Side-chain swaps in a minibinder against a Nitrososphaerota response regulator

Target, a response regulator from Nitrososphaerota (possibly one domain of the protein): MINSRILLVDDDIQFLEATEYMLRYENYDVITAKNGEEAIKKYKESKPDIVLMDLKMPVMNGYEAFFKIKKENPDAKIVFTSAYTINNEEFEKAKKTGLFGLLTKPFDLNELNSIIESKN

Starting binder, 71 residues: MSREIIRRIFQAIRELYFLARQGGLPEYLEEVREFYKEFKDLAETDPGEEFYERALERLEELIEKVRRLAQ

Folding the sequences together gives this model.
């Protein structure tokens, strides 16, 4: 099976590293970024199949990074990850701009696999 | 069976990091980090299923402790 390339973006380094290891154990090709600016750079360099993007990050948050990536890459598949349920104008704008999905932290492999295997 | 236990261990470790950070419990962040480092080192020795089962039990106990402290 060809494994998806995942860009994993989270400023919580310990959670990021544990998540990266888990995904690599499942044979995903994983690239990591620790903020939105790094995520934009890594996206251009690696052209990942999907981005898992934390929303609350210093320097550049996940909404800012999402819109910047989508501006240059309209087909980018970006999934937000968040500690809580979200219902605000910025999230609604992201959905209208083509947000691929949302996962609540700490999401498990079944939740992630459902999104990755979904073509919607 | 052992792959499912390993997946549950990774999920427990990730949940612990999340709970300790949300609860402002930095000593437990360090405890989880040390447990995870030791777990990775020992897991490379191919230690058998009992090792993974005990690791998961210890993580689940720590999750309950951290949940109570994070209230």
């Amino acid at each position: 099976m060809i494994n998806s390339r995942i860009l994993l973006v989270d400023d919580d380094i310990q959670f990021l590293e544990a998540t990266e290891y888990m995904l690599r154990y499942e044979n995903y090709d994983v690239i990591t970024a620790k903020n939105g600016e790094e995520a934009i750079k890594k996206y251009k360099e690696s052209k990942p199949d999907i981005v898992l993007m934390d929303l609350k990050m210093p320097v550049m948050n996940g909404y800012e990074a999402f819109f910047k990536i989508k501006k240059e890459n309209p087909d980018a598949k970006i999934v937000f990850t968040s500690a809580y349920t979200i219902n605000n104008e910025e999230f609604e704008k992201a959905k209208k701009t083509g947000l691929f999905g949302l996962l609540t932290k700490p999401f498990d492999l079944n939740e992630l696999n459902s999104i990755i295997e979904s073509k919607n | 069976m052992s792959r499912e236990i390993i997946r549950r261990i990774f999920q427990a470790i990730r949940e612990l990091y999340f709970l300790a950070r949300q609860g402002g419990l930095p000593e437990y962040l360090e405890e989880v980090r040390e447990f995870y480092k030791e777990f990775k080192d020992l897991a490379e020795t191919d230690p058998g299923e009992e090792f993974y089962e005990r690791a998961l039990e210890r993580l689940e106990e720590l999750i309950e402790k951290v949940r109570r402290l994070a209230q």

The site on the target combined a helical face, running from Q14 to E26, with nearby loops bearing D11, D12, A83, Y84 and K105 to D108, followed by the helical L109. The binder laid its first helix across this surface, while its second helix reached target A18 and Y21. Every structure and every effect on binding described here is a computed estimate, and none was measured.

1. Swapping F to M at position 10 was predicted to improve binding. In the binder's first helix, F10 had rested against target Y21, M22 and Y25. Methionine kept Y21 and M22 but lost Y25, and farther along, binder R21 stopped packing against target D12. The gain therefore did not come from added contacts. A flexible hydrophobic chain may simply have fitted this patch more easily than a rigid ring. M10 was carried forward.

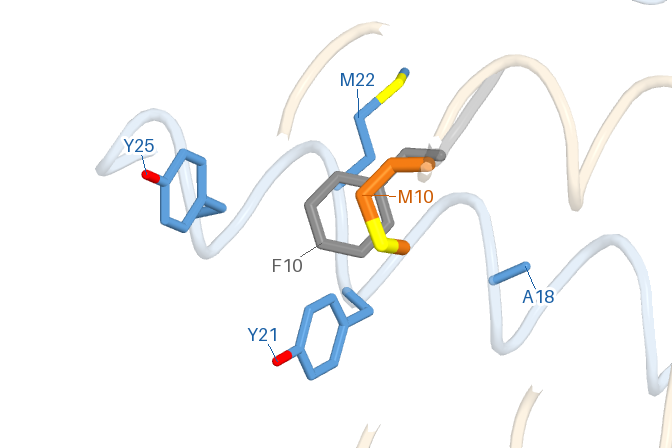
F to M at position 10 near target A18, Y21, M22 and Y25, with the old side chain in gray, the new one in orange and target residues in blue. Dashes in these pictures mark polar contacts in a single prediction; only those that persist from model to model count as bonds in the text.

2. With R to Q at position 14, the modelled interaction became much weaker than in the best design so far. Binder R14, midway along the first helix, had lain across target F15, A18, T19 and M22, making hydrogen bonds to T19 and the backbone of F107. The glutamine variant could not be placed on the target with confidence, so its contacts could not be read. The shorter side chain may have filled this central spot poorly. R14 stayed.

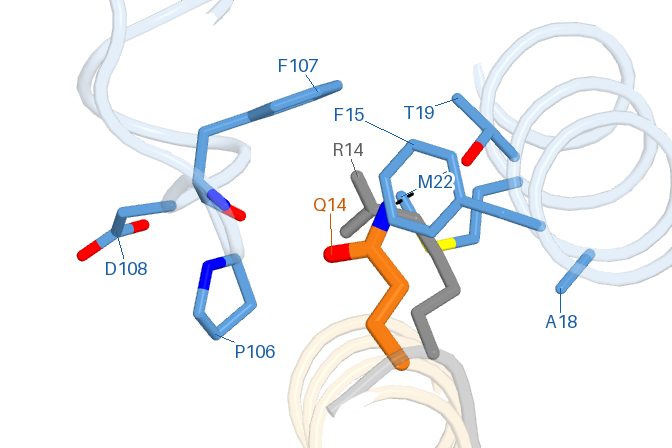
R to Q at position 14, with target F15, A18, T19, M22 and F107.

3. The variant with A to V at position 43 was superior by the score. Alanine at this spot in the binder's second helix had made no consistent contact with the target, whereas valine just grazed target Y21 and Y25. A little more hydrophobic bulk beside those rings might have been useful, but such light contact was a thin explanation. V43 joined the best design so far.

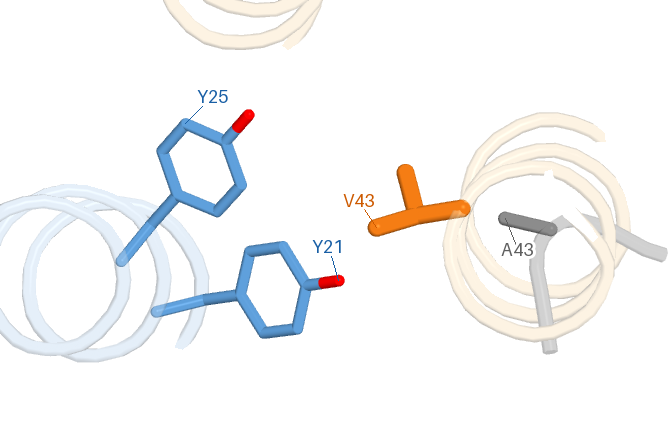
A to V at position 43, beside target Y21 and Y25.

4. Changing R to I at position 33 left predicted binding about the same. The arginine, in the second helix, had no lasting hold on the target, and isoleucine settled against target Q14. Binder Y17 gained a hydrogen bond to target D12 and packing against D12 and F15, but lost A18, while binder F18 lost target F15. These gains and losses may have cancelled out. The swap was not kept.

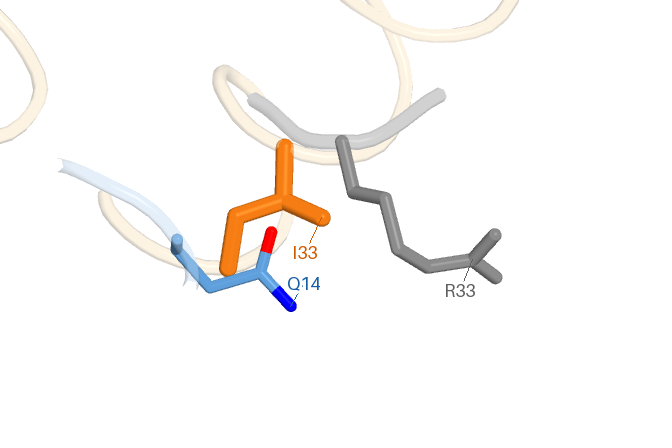
R to I at position 33, near target Q14.

5. Replacing Q with G at position 11 was expected to hurt binding. From the first helix, binder Q11 had made a hydrogen bond to the backbone of target P106 and leaned on D108. Glycine, having no side chain, did neither. The likely cost was the lost link to this loop, perhaps compounded by glycine's tendency to loosen a helix. Q11 was retained.

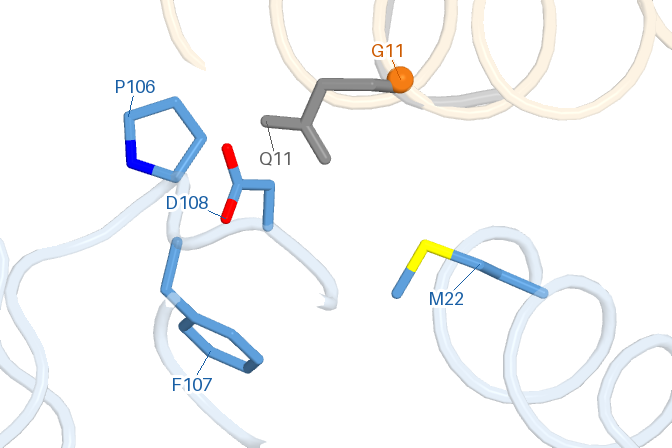
Q to G at position 11, with target M22, P106, F107 and D108.

6. The swap of L to R at position 29 strengthened the modelled interaction. Leucine in the second helix had only brushed target Q14. Arginine packed against that residue, hydrogen-bonded to it and formed a salt bridge with target D12. In addition, binder R21 gained a salt bridge with target D11, and binder Y17 came to rest on target F15. A long, positively charged side chain plausibly suited this acidic, polar end of the site better than a hydrophobic one. R29 was carried forward.

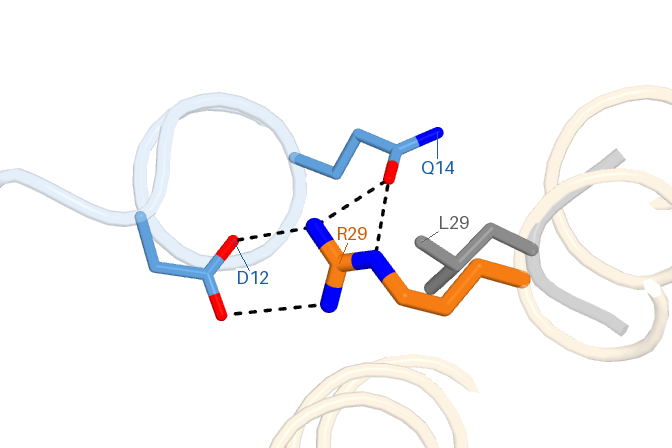
L to R at position 29, near target D12 and Q14.

7. Going from E to K at position 15 made no clear difference to the score. Glutamate and lysine both packed against target P106 from the binder's first helix. Since reversing the charge mattered so little, the contact probably relied on the carbon stretch that both side chains share. The best design so far kept E15.

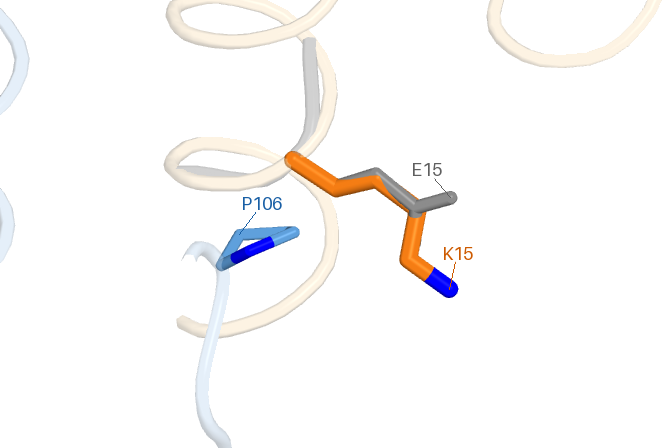
E to K at position 15, beside target P106.

8. Swapping R to Y at position 14 was predicted to impair binding severely. Tyrosine still packed on target F15, T19 and M22, kept the hydrogen bond to the F107 backbone and added packing against P106 and F107. However, it lost arginine's contact with A18 and its hydrogen bond to T19.

The changes spread along the helix. Binder R3 and R7 picked up contacts with target Y25, but R7 left target L109, binder Q11 lost its bond to the P106 backbone, and binder Y17 left target F15. Binder R21 also ended up near the like charge of target K105. This pattern suggested that the bulky ring had shifted the helix into a poorer position. R14 stayed.

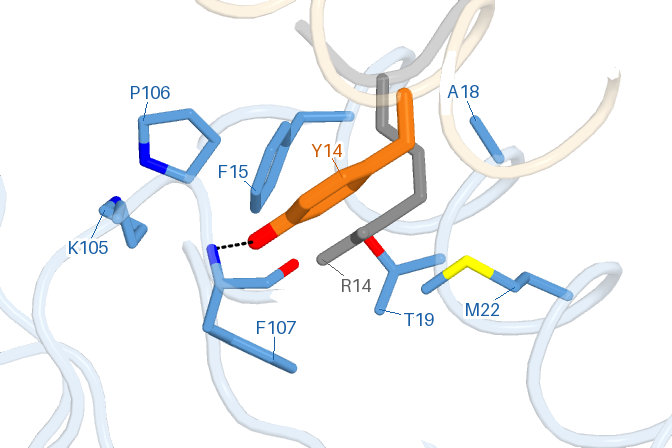
R to Y at position 14, among target F15, A18, T19, M22, P106 and F107.

9. For K to E at position 40, the modelled interaction was essentially unchanged. Lysine in the second helix had packed against target Y21, and glutamate made only glancing contact with it. Neither that packing nor the positive charge appeared to contribute much. K40 remained in the best design so far.

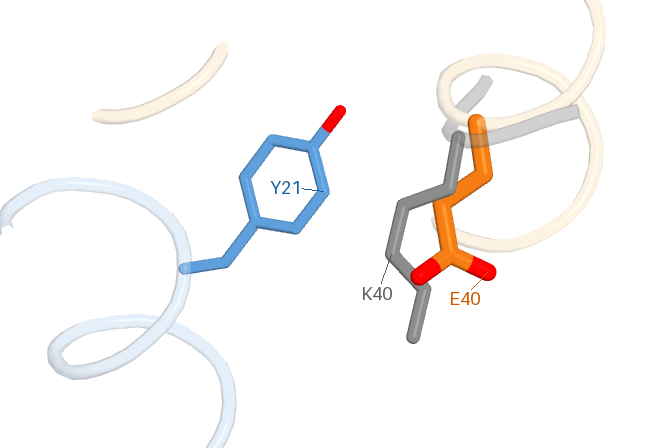
K to E at position 40, beside target Y21.

10. The variant with R to V at position 14 scored about level with the best design so far. Valine cannot form arginine's side-chain hydrogen bonds, yet it preserved the packing on target F15, A18, T19 and M22. Binder Q11 moved its hydrogen bond from the backbone of target P106 to that of L109, where it also packed, and binder R7 gained contact with target Y25. Position 14 thus seemed able to do without charge or hydrogen bonds when it fitted this largely nonpolar patch, though the neighbours' new contacts may have compensated. The swap was not adopted.

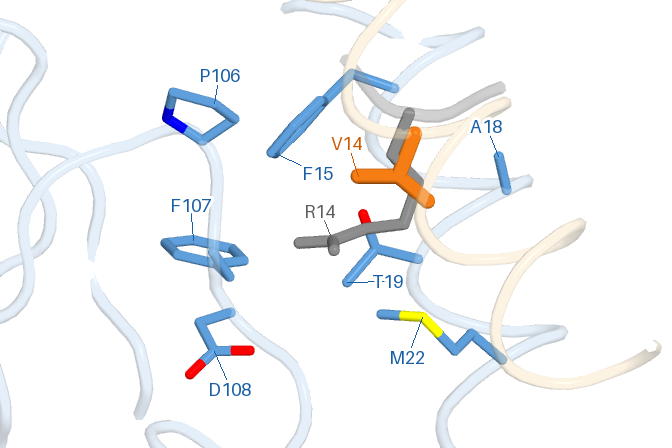
R to V at position 14, with target F15, A18, T19, M22 and F107.

11. Changing R to F at position 14 was expected to hurt binding badly. No reliable bound arrangement emerged, leaving nothing to compare with arginine's packing and hydrogen bonds. Read alongside tyrosine and valine, the result suggested that hydrophobic character was not enough and that an aromatic ring was the wrong shape for the space. R14 was again retained.

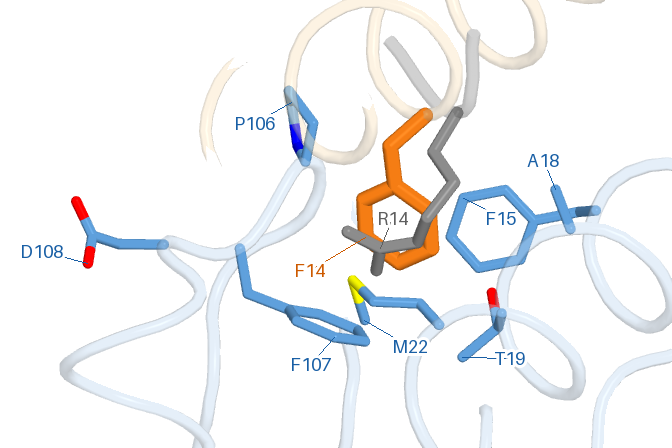
R to F at position 14, with target F15, A18, T19, M22 and F107.

12. Reverting V to A at position 43 had little effect on predicted binding. By this stage valine only skimmed target Y21, and alanine had no regular contact. The benefit seen in variant 3 therefore did not reappear as a loss once R29 was present. The contacts did not explain the difference, and valine's contribution looked modest or dependent on context. V43 was kept.

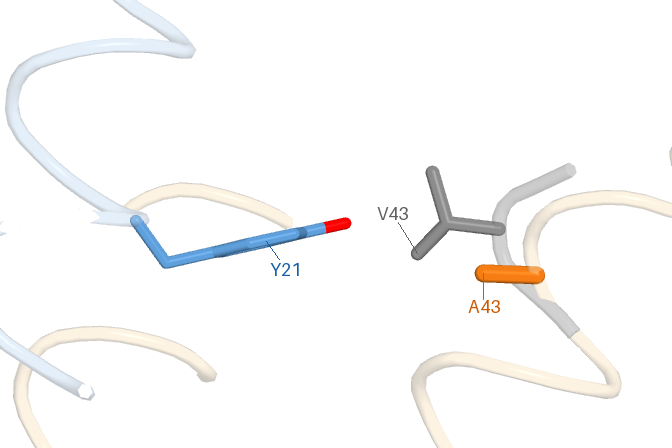
V to A at position 43, near target Y21.

13. With I to G at position 6, the design was inferior by the score. Isoleucine, near the start of the binder's first helix, had packed on target Y25, and glycine left that contact unfilled. Hydrophobic cover for the tyrosine ring was probably worth having, although a less stable helix could also have contributed. I6 stayed.

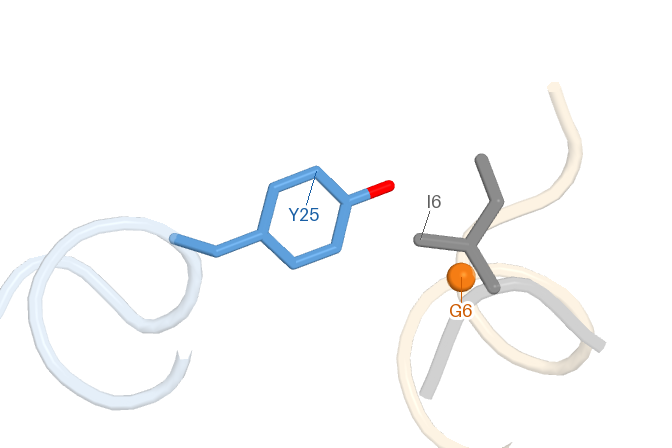
I to G at position 6, beside target Y25.

14. The swap of A to L at position 12 was expected to help binding. Neither residue made sustained contact with the target, so the interface offered no direct explanation. Leucine may have steadied the first helix through packing within the binder, but that was conjecture. L12 became part of the best design so far.

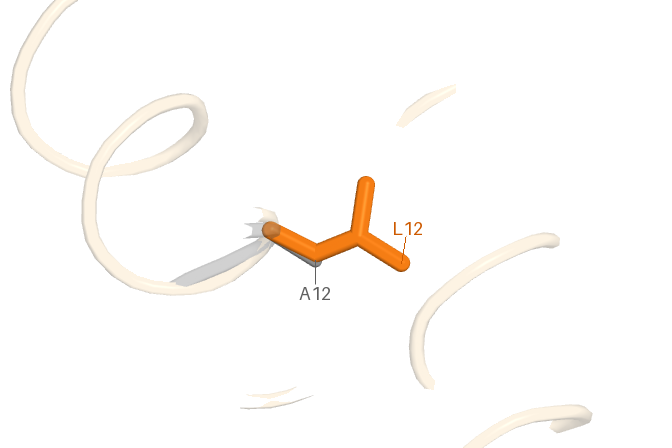
A to L at position 12, with no target residue close enough to be drawn.

15. Tried again in the updated binder, R to Q at position 14 was predicted to impair binding, clearly but less drastically than in variant 2. This time the contacts could be read. Glutamine kept the packing on target F15 and M22 and the hydrogen bond to the F107 backbone, but lost A18 and T19. As with valine, binder R7 reached target Y25 and binder Q11 traded the P106 backbone for that of L109.

Valine had held level without a bond to F107, whereas glutamine and tyrosine fell behind despite having one. A close fit across the patch, including target A18, therefore seemed to matter more than that bond. R14 stayed.

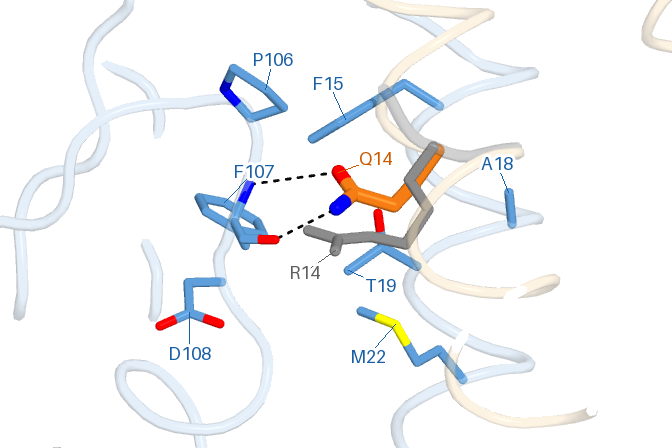
R to Q at position 14, among target F15, A18, T19, M22 and F107.

16. After swapping Y to F at position 36, the modelled interaction grew stronger. Tyrosine in the second helix had packed on target E17, A18 and Y21. Phenylalanine kept A18 and Y21 but not E17, and binder K40 lost a salt bridge to target E17 as well. Contact with E17 thus appeared dispensable. Removing the hydroxyl may have spared a polar group an awkward, partly buried position, though no new contact accounted for the gain. F36 was carried forward.

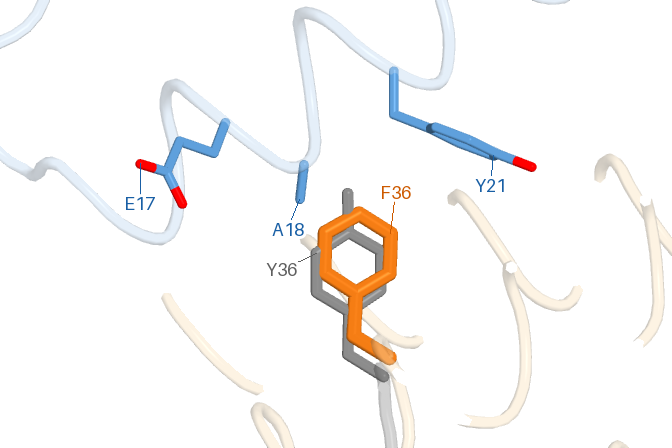
Y to F at position 36, with target E17, A18 and Y21.

The best design overall was variant 16: MSREIIRRIMQLIRELYFLARQGGLPEYREEVREFFKEFKDLVETDPGEEFYERALERLEELIEKVRRLAQ

It differed from the start by F to M at position 10, A to L at position 12, L to R at position 29, Y to F at position 36 and A to V at position 43. It was far superior to the start by the score, and its interface was predicted with confidence. In this model, binder M10 and V43 both packed on target Y25.

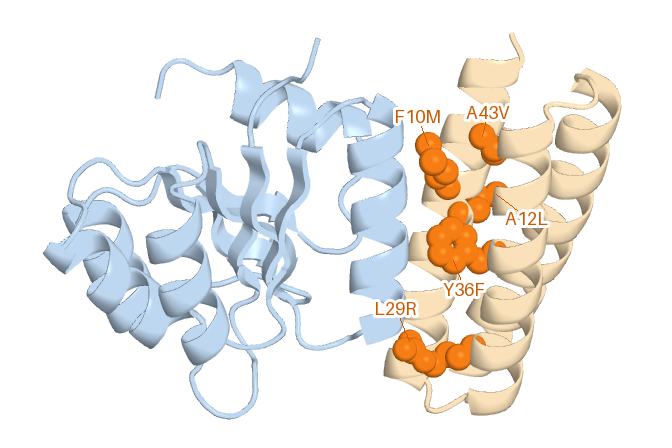
The whole final complex, with the target in pale blue, the binder in pale orange and side chains that differ from the start as orange spheres.

For this target, the predictions favored hydrophobic cover on the helical face formed by target A18, Y21, M22 and Y25. The binder supplied it with isoleucine at position 6, flexible methionine at 10 and phenylalanine at 36, with less certain help from valine at 43. At the centre, binder position 14 called for a side chain that fitted across target F15, A18, T19 and M22. Arginine and valine both served, while glutamine and especially the aromatic rings were disfavored.

Around that core, the predictions favored glutamine at binder position 11 to hydrogen-bond with the target backbone, and arginine at 29 to meet target D12 and Q14. Binder R21 paired with target D11 and D12, binder R3 and R7 with target E26, and binder Y17 and F18 packed around target F15, but none of these was swapped, so their individual worth was untested. Leucine at binder position 12 was preferred without touching the target, and charge at 15 and 40 made little difference. The changes to avoid, by these predictions, were glycine at binder positions 6 and 11, and glutamine, tyrosine or phenylalanine at 14.